# Design review: a nanobody against a Caloramator HNH endonuclease

Target, HNH endonuclease from Caloramator: MFIDPKFKIALKCKECGKFKVFDIDLFKEKLGSFHCDCKNNILNYGIKGANIILEADCVFCNKKHRLKFKVRDIIEKPLKIINCPFTDFEIIFAGKNNSVDDIISKYESDMIELLKLLGFDIQVNLRRF

Starting nanobody (both chains numbered sequentially): QVQLVETGGGLVQAGGSLRLSCAASGNNVFIFVAGWFRQAPGKQRELVAAITRNGRTSYADSVKGRFTISRDNTKGSVYLQMNSLKPEDTAVYYCAAYLGGRGVRLSQYWGRGTQVTVSS

Backbone model:
């Protein structure tokens, strides 16, 4: 069985409202911190044994969540969706190849289309959501 | 999937008022941005009013001062208060929102519309 330790992880920044996509290679880095372009720290991760621990800023409940998963449950699936433990809203998207990029593109495309219909300037208004 | 539902439409005399409500069927939702559109027979759909996550509003010139969009974040609802109604306001009114929720994929959603008829 081949195990590829590389995956993408995406979540929405609560401060600027944009999805951010990060590349993780568990063979290169056992821990990391990810920041939005607006400087907000939105995701930290660390490996402990066979587990990955995620600490994520939640756009829906405004709390940081410390979430623990088996590494293989993330790296062996094309897409894993992780929910806010308080609201059950989808907050973190982790996966292989294009799966994360595809779902984020769909979410952003839907929002951008509606913003245009509502008459908002796309470049300015994305920071307000 | 979830459906936005408009209520509050009907027949009203010119100069009267109506309040439209928009809510997602059966679920608590979190609305990022929402708006009201209208379409009269034989005309293109037009934007009436919009409201953002932080409560900023905008209006079509034809309704400024007469219509007020608002939202209730606790209920996940959007409203359109329509005052000083004119026959030109006669249309099907649609609610649209970018929203998500428990069991609700983050996306844009549209209602089926509610008829507003303003008689002279």
């Amino acid at each position: 069985m081949f195990i590829d330790p590389k995956f993408k992880i995406a979540l929405k920044c609560k401060e600027c409202g944009k999805f951010k996509v990060f590349d993780i290679d568990l063979f290169k880095e056992k821990l990391g911190s990810f920041h939005c372009d607006c400087k907000n720290n939105i995701l930290n991760y660390g490996i402990k044994g066979a587990n990955i621990i995620l600490e994520a800023d939640c756009v829906f409940c405004n709390k940081k969540h410390r979430l623990k998963f088996k590494v293989r449950d993330i790296i062996e699936k094309p897409l894993k969706i992780i929910n806010c433990p308080f609201t059950d809203f989808e907050i973190i998207f982790a996966g292989k190849n294009n799966s994360v990029d595809d779902i984020i593109s769909k979410y952003e495309s839907d929002m951008i289309e509606l913003l245009k219909l509502l008459g908002f300037d796309i470049q300015v208004n994305l920071r307000r959501f | 999937q979830v459906q936005l539902v408009e209520t509050g439409g009907g027949l009203v005399q010119a100069g009267g008022s109506l309040r439209l409500s928009c809510a997602a069927s059966g679920n608590n939702v979190f609305i990022f941005v929402a708006g009201w559109f209208r379409q009269a027979p034989g005309k293109q759909r037009e934007l009436v009013a919009a409201i953002t996550r932080n409560g900023r509003t905008s209006y079509a010139d034809s309704v400024k001062g007469r219509f007020t969009i608002s939202r209730d974040n606790t209920k996940g609802s959007v409203y359109l208060q329509m005052n000083s109604l004119k026959p030109e306001d006669t249309a099907v009114y649609y609610c649209a929102a970018y929203l998500g929720g428990r069991g609700v994929r983050l996306s844009q959603y549209w209602g089926r519309g509610t008829q507003v008829t303003v008689s002279s």

All structures here are modelled, so read every effect on binding as a prediction rather than a measurement.

## The CDR loops and the target's helical face

Design 1 combines p.Val33Met, p.Ala50Lys and p.Arg53Gly, which I read as a predicted loss for binding. In the parent sequence, Val33 and Ala50 share the target's Leu118 and Phe120, while Arg53 hydrogen-bonds to the target's Val59 backbone. The variant has no reliable pose. Longer side chains, one of them charged, may fit poorly against that hydrophobic patch, but no substitution can be blamed individually.

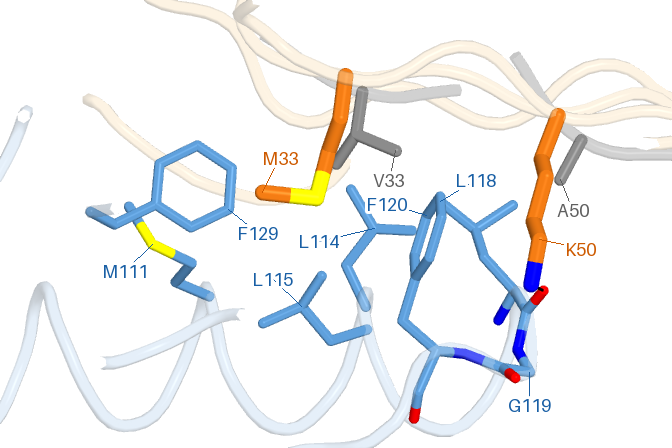
The sites of p.Val33Met and p.Ala50Lys, with old side chains in gray, new ones in orange, and target residues including Leu115, Leu118 and Phe120 in blue. The close-ups each come from a single predicted structure, whose polar contacts are dashed; only those that persist from model to model count as bonds in the text.

Given p.Arg105Gly alone, in design 2, the binder is expected to bind worse. Arg105 in CDR3 lies against the target's Tyr107 and hydrogen-bonds to it, and the variant cannot be placed with confidence. This parent sequence may depend on that contact, or on a stiffer loop than glycine provides.

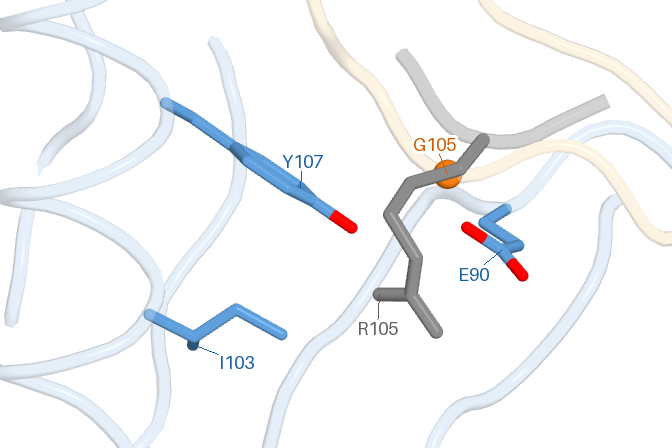
The p.Arg105Gly site beside target Glu90, Ile103 and Tyr107.

Design 3, with p.Asn54Gly, p.Gly100Gln and p.Gln108Thr, is seemingly a stronger binder in the modelled complex. Gly100 only grazes the target's Phe89, whereas glutamine reaches target Phe60 and hydrogen-bonds to both the side chain and backbone of target Glu90. Thr108 keeps the target's Asp110 backbone and Leu114 as partners but gives up a bond to its Glu113. Binder position 54 stays marginal, and Arg105 loses its hydrogen bond. The added reach of Gln100 is a plausible, unisolated cause. All three substitutions enter the parent sequence.

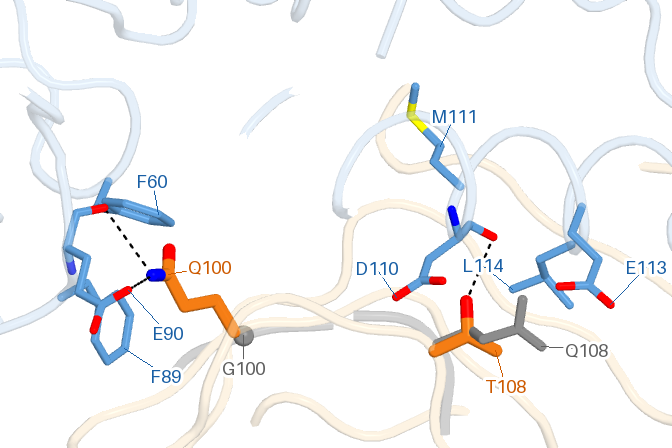
The p.Gln108Thr and p.Gly100Gln sites with target Phe60, Glu90, Asp110 and Leu114.

Design 4 carries p.Val33Ile, p.Arg56Trp and p.Tyr98Val, and draws a flag for a large predicted affinity loss. The binder's Tyr98 normally spans target Tyr107, Asp110 and Met111 and hydrogen-bonds to the Tyr107 backbone. Valine has neither the reach nor the hydroxyl. Tryptophan may also disturb the bond from Arg56 to target Asn125, and isoleucine may crowd target Leu115, but no dependable pose emerges to check this.

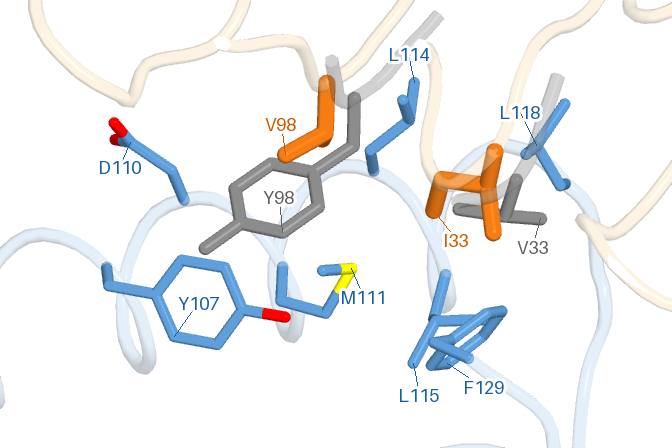
The p.Val33Ile and p.Tyr98Val sites with target Tyr107, Met111, Leu115 and Leu118.

Relative to the parent sequence, p.Phe30Tyr, p.Val33Pro, p.Tyr98Thr and p.Leu106Ala in design 5 greatly weaken the predicted association. All four replace contact residues, including Phe30 against the target's Phe60 and Phe89, and Leu106 against its Phe19 and Tyr107. The binding mode becomes uncertain. Shortening residues 98 and 106 together plausibly strips the cover from target Tyr107, and proline may distort CDR1.

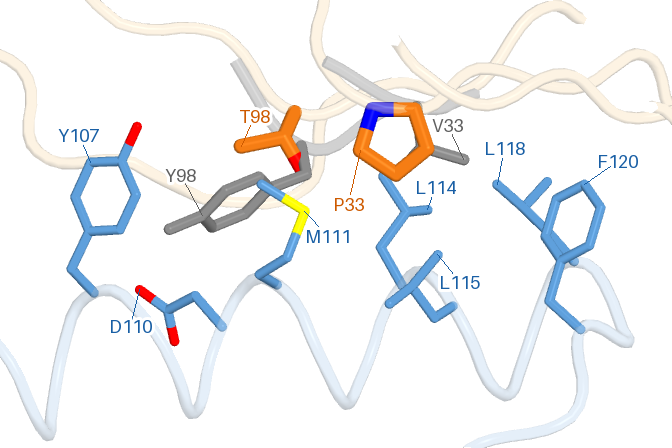
The p.Val33Pro and p.Tyr98Thr sites with target Tyr107, Met111, Leu115 and Phe120.

On the prediction for design 6, p.Ala34Trp, p.Ser58Val, p.Gly101Ile and p.Leu106Phe would make binding much weaker. Ala34 and Gly101 only brush target Leu118 and Phe89, respectively, while Ser58 meets target Phe120. Every replacement is bulkier, and no convincing complex results. Crowding is a reasonable guess, since a light contact need not mean there is room to fill.

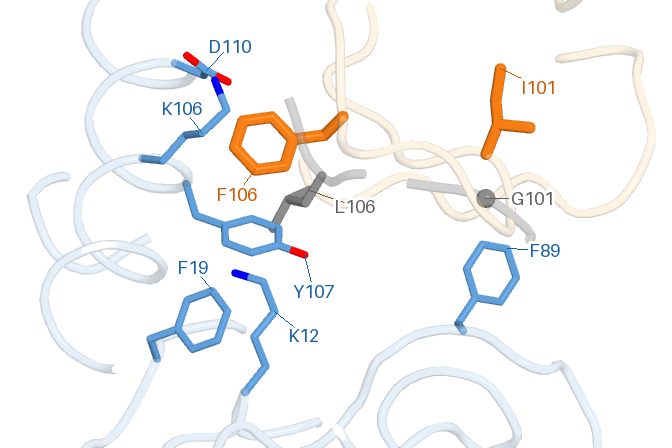
The p.Leu106Phe and p.Gly101Ile sites with target Phe19, Phe89 and Tyr107.

As I see it, p.Tyr98Arg, alone in design 7, is a large predicted loss. The ring that lies across target Tyr107, Asp110 and Met111 becomes a flexible, charged chain, and the model finds no trustworthy pose. Although Asp110 is acidic, this site appears to value a ring's shape over an opposite charge.

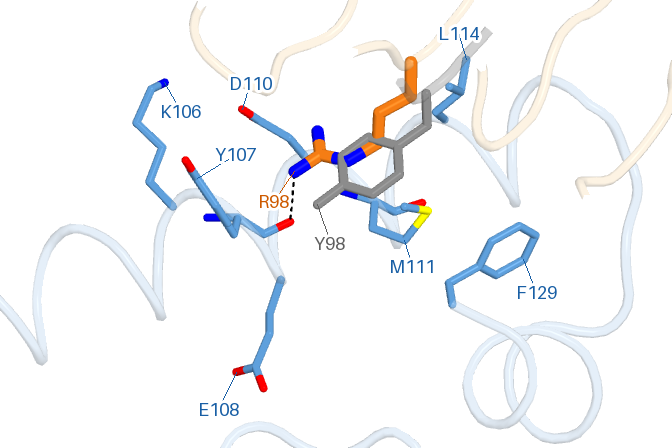
The p.Tyr98Arg site with target Tyr107, Asp110 and Met111.

## CDR2 and the target's C-terminal segment

If given p.Ala50Pro, p.Arg53Glu, p.Gly101Ala and p.Arg105Gly, as in design 8, the binder is predicted to bind better. Pro50 retains target Leu118 and Phe120, but the other three new residues make only glancing contact. Gln100 gains target Phe89, while Val33 and Ser58 lose target Phe120, so the contacts do not readily explain the result. Unlike in design 2, Gly105 is accommodated, perhaps because Arg105 has already lost its hydrogen bond or because the other substitutions compensate. All four are carried forward.

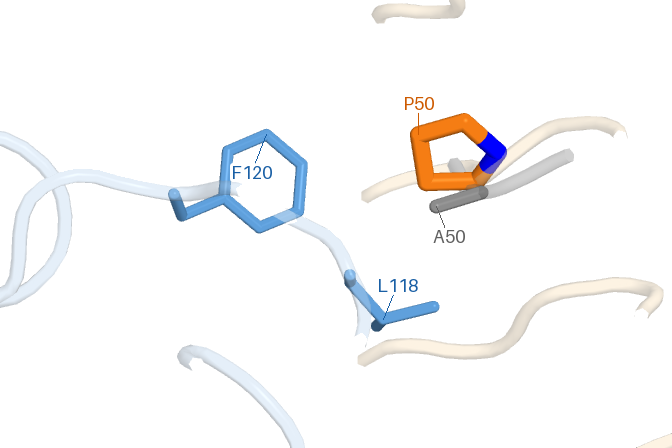
The p.Ala50Pro site with target Leu118 and Phe120.

The p.Ser58Asn variant, design 9, is modelled as an apparently stronger binder. Neither serine nor asparagine holds a steady target contact here, so the effect seems indirect. The binder's Val33 regains target Phe120, and Glu53 forms a salt bridge with target Arg127 and a backbone-to-backbone hydrogen bond with target Leu126. CDR2 may be settling differently against the target's tail. Asn58 joins the parent sequence.

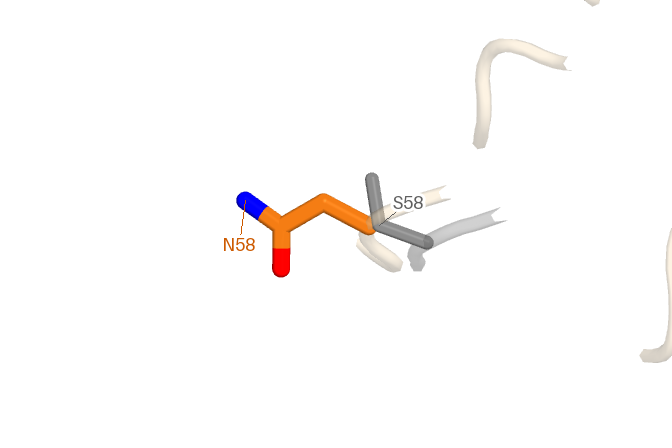
The p.Ser58Asn site, with no target residue near enough to be drawn.

Design 10 pairs p.Arg56Leu with p.Ser107Val and is flagged for a large computed affinity loss. Arg56 rests on target Phe120 and Val124 and hydrogen-bonds to the target's Phe129 backbone. Leucine keeps Phe120 and meets target Arg128, but cannot make that bond. Valine likewise forfeits the bond from Ser107 to target Asp110, and the binder's Thr52 and Glu53 let go of target Leu126. Removing polar groups at two separate sites probably loosens the fit, though their shares are unknown.

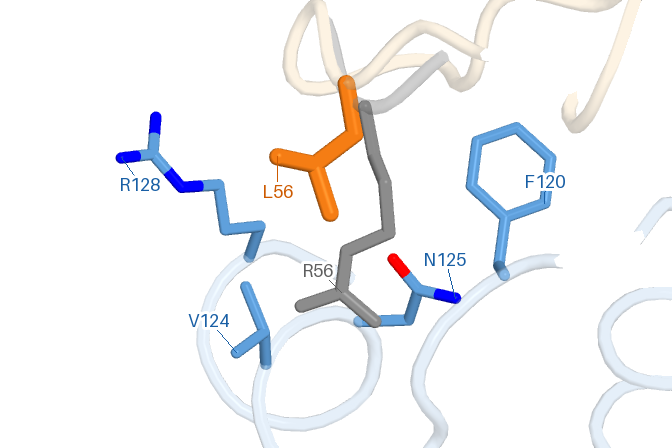
The p.Arg56Leu site with target Phe120, Val124, Asn125 and Arg128, the old binder overlaid on the new pose.

## CDR3 and its neighbours around target Phe89 and Tyr107

Compared with the parent sequence, p.Phe30Tyr, p.Pro50Ala, p.Tyr98His and p.Gly105Ala in design 11 leave the predicted association about the same. Tyr30 keeps target Phe60 and Phe89 and adds a hydrogen bond to target Arg127. His98 holds target Asp110 and Met111 but loses Tyr107, which the binder's Ala105 now contacts. Ala50 keeps proline's partners. Elsewhere, Asn58 engages target Phe120 and the Leu118 backbone, and Arg102 forms a salt bridge with target Asp88. Gains and losses may cancel, and the parent sequence stands.

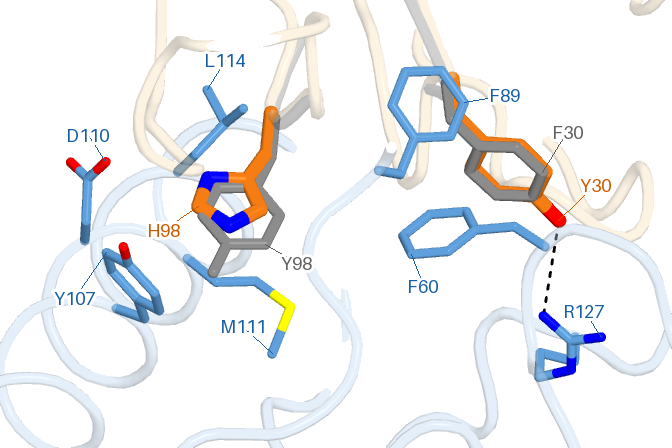
The p.Tyr98His and p.Phe30Tyr sites with target Phe60, Phe89, Asp110, Met111 and Arg127.

On this model, p.Tyr98Arg with p.Arg102His, design 12, would make binding far weaker. Tyr98's contacts along the target helix and Arg102's contact with target Phe89 are both at stake, and the pose is unresolved. Design 7 suggests that Arg98 is enough to account for this, so little is learned about His102.

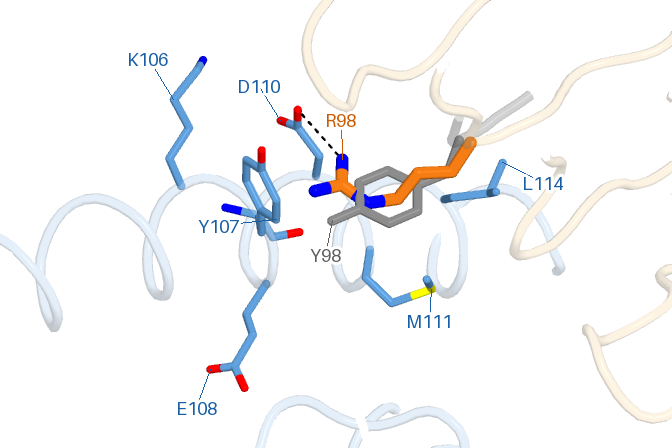
The p.Tyr98Arg site with target Tyr107, Asp110, Met111 and Leu114.

To my reading, p.Pro50Ala with p.Val104Arg, design 13, is a predicted gain. Restored Ala50 meets the same target Leu118 and Phe120 as proline, and residue 104 has no steady contact before or after. However, Asn58 now lies against target Phe120 and hydrogen-bonds to the target's Leu118 backbone, while Arg102 pairs with target Asp88. Those contacts also appear in design 11, which hints that the shared Ala50 permits them without separating its effect from that of Arg104. Both substitutions are kept.

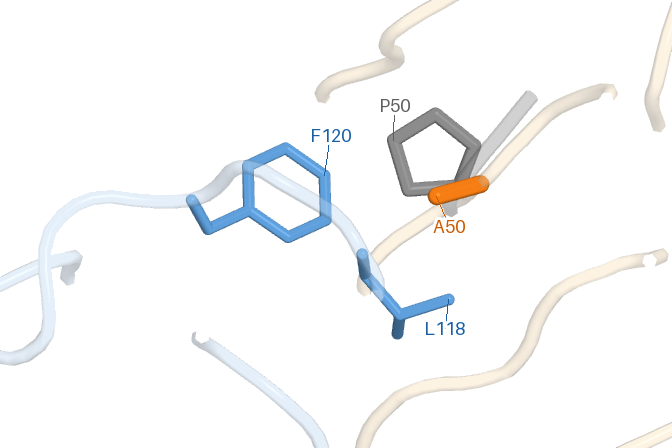
The p.Pro50Ala site with target Leu118 and Phe120.

With p.Val29Glu, p.Tyr98Arg and p.Arg102Lys, design 14 is expected to bind far worse. Glutamate puts a charge where Val29 skims target Phe89. Lysine preserves the charge that Arg102 offers target Asp88, but lacks its flat guanidinium group. No credible pose is available to assess either, and Arg98 is again the likeliest cause.

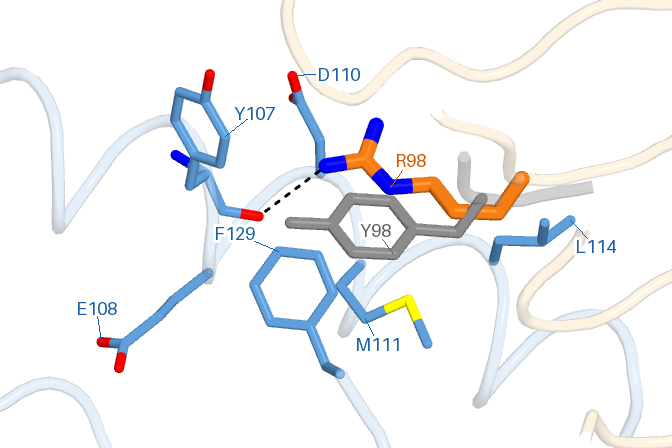
The p.Tyr98Arg site with target Tyr107, Glu108, Asp110 and Met111.

Design 15, carrying p.Gln100Ile, p.Arg102Trp, p.Leu106Ile and p.Thr108Asn, appears a much weaker binder when modelled. Ile100 and Ile106 retain their predecessors' aromatic partners, and Asn108 still holds the target's Asp110 backbone and Leu114. Trp102 trades the salt bridge to target Asp88 for a hydrogen bond and loses target Phe89. The binder's Val33 also slips off target Leu118 and Phe120. The lost charge pair and loosened hydrophobic patch may both contribute.

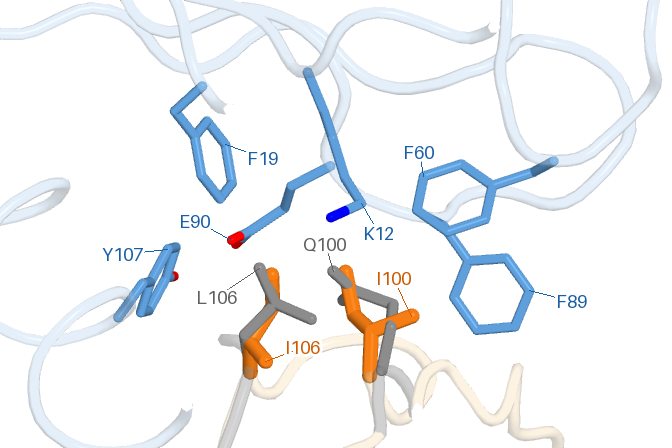
The p.Leu106Ile and p.Gln100Ile sites with target Phe19, Phe60, Phe89 and Tyr107.

## The whole interface

Design 13 is the best overall, with a confidently modelled interface and far better predicted binding than the start. It carries p.Arg53Glu, p.Asn54Gly, p.Ser58Asn, p.Gly100Gln, p.Gly101Ala, p.Val104Arg, p.Arg105Gly and p.Gln108Thr.

Its sequence: QVQLVETGGGLVQAGGSLRLSCAASGNNVFIFVAGWFRQAPGKQRELVAAITEGGRTNYADSVKGRFTISRDNTKGSVYLQMNSLKPEDTAVYYCAAYLQARGRGLSTYWGRGTQVTVSS

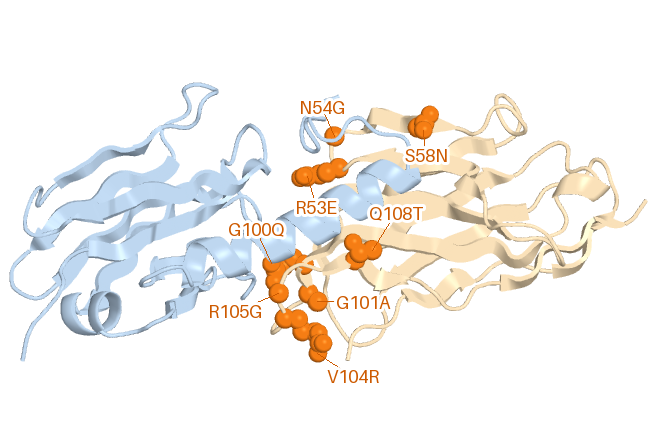
The final complex, with the target pale blue, the binder pale orange and side chains that differ from the start as orange spheres.

The predictions favor compact, nonpolar residues at binder positions 33 and 50 against the target's Leu118 and Phe120. The framework's Phe37, Leu47 and Trp110, never varied here, extend that cover around target Leu117 and Leu118. Along the target helix they favor a ring at binder position 98, preferably tyrosine, with Leu106 beside target Tyr107 and Thr108 against target Leu114.

The target's Phe60 and Phe89 are best met by an aromatic residue at binder position 30 and by Gln100, with Phe32 also on Phe60. Around these nonpolar surfaces, the predictions favor polar partners: the binder's Glu53 for target Arg127, Arg102 for target Asp88, and Asn58 for the target's Leu118 backbone. The backbones of binder Glu53 and Gly54 bond to that of target Leu126.

The clearest thing to avoid is arginine at binder position 98. With less certainty, because the substitutions come in groups, the predictions also disfavor short side chains there, added bulk or charge at positions 33 and 50, and hydrophobic replacements for the binder's Arg56, Arg102 and Ser107.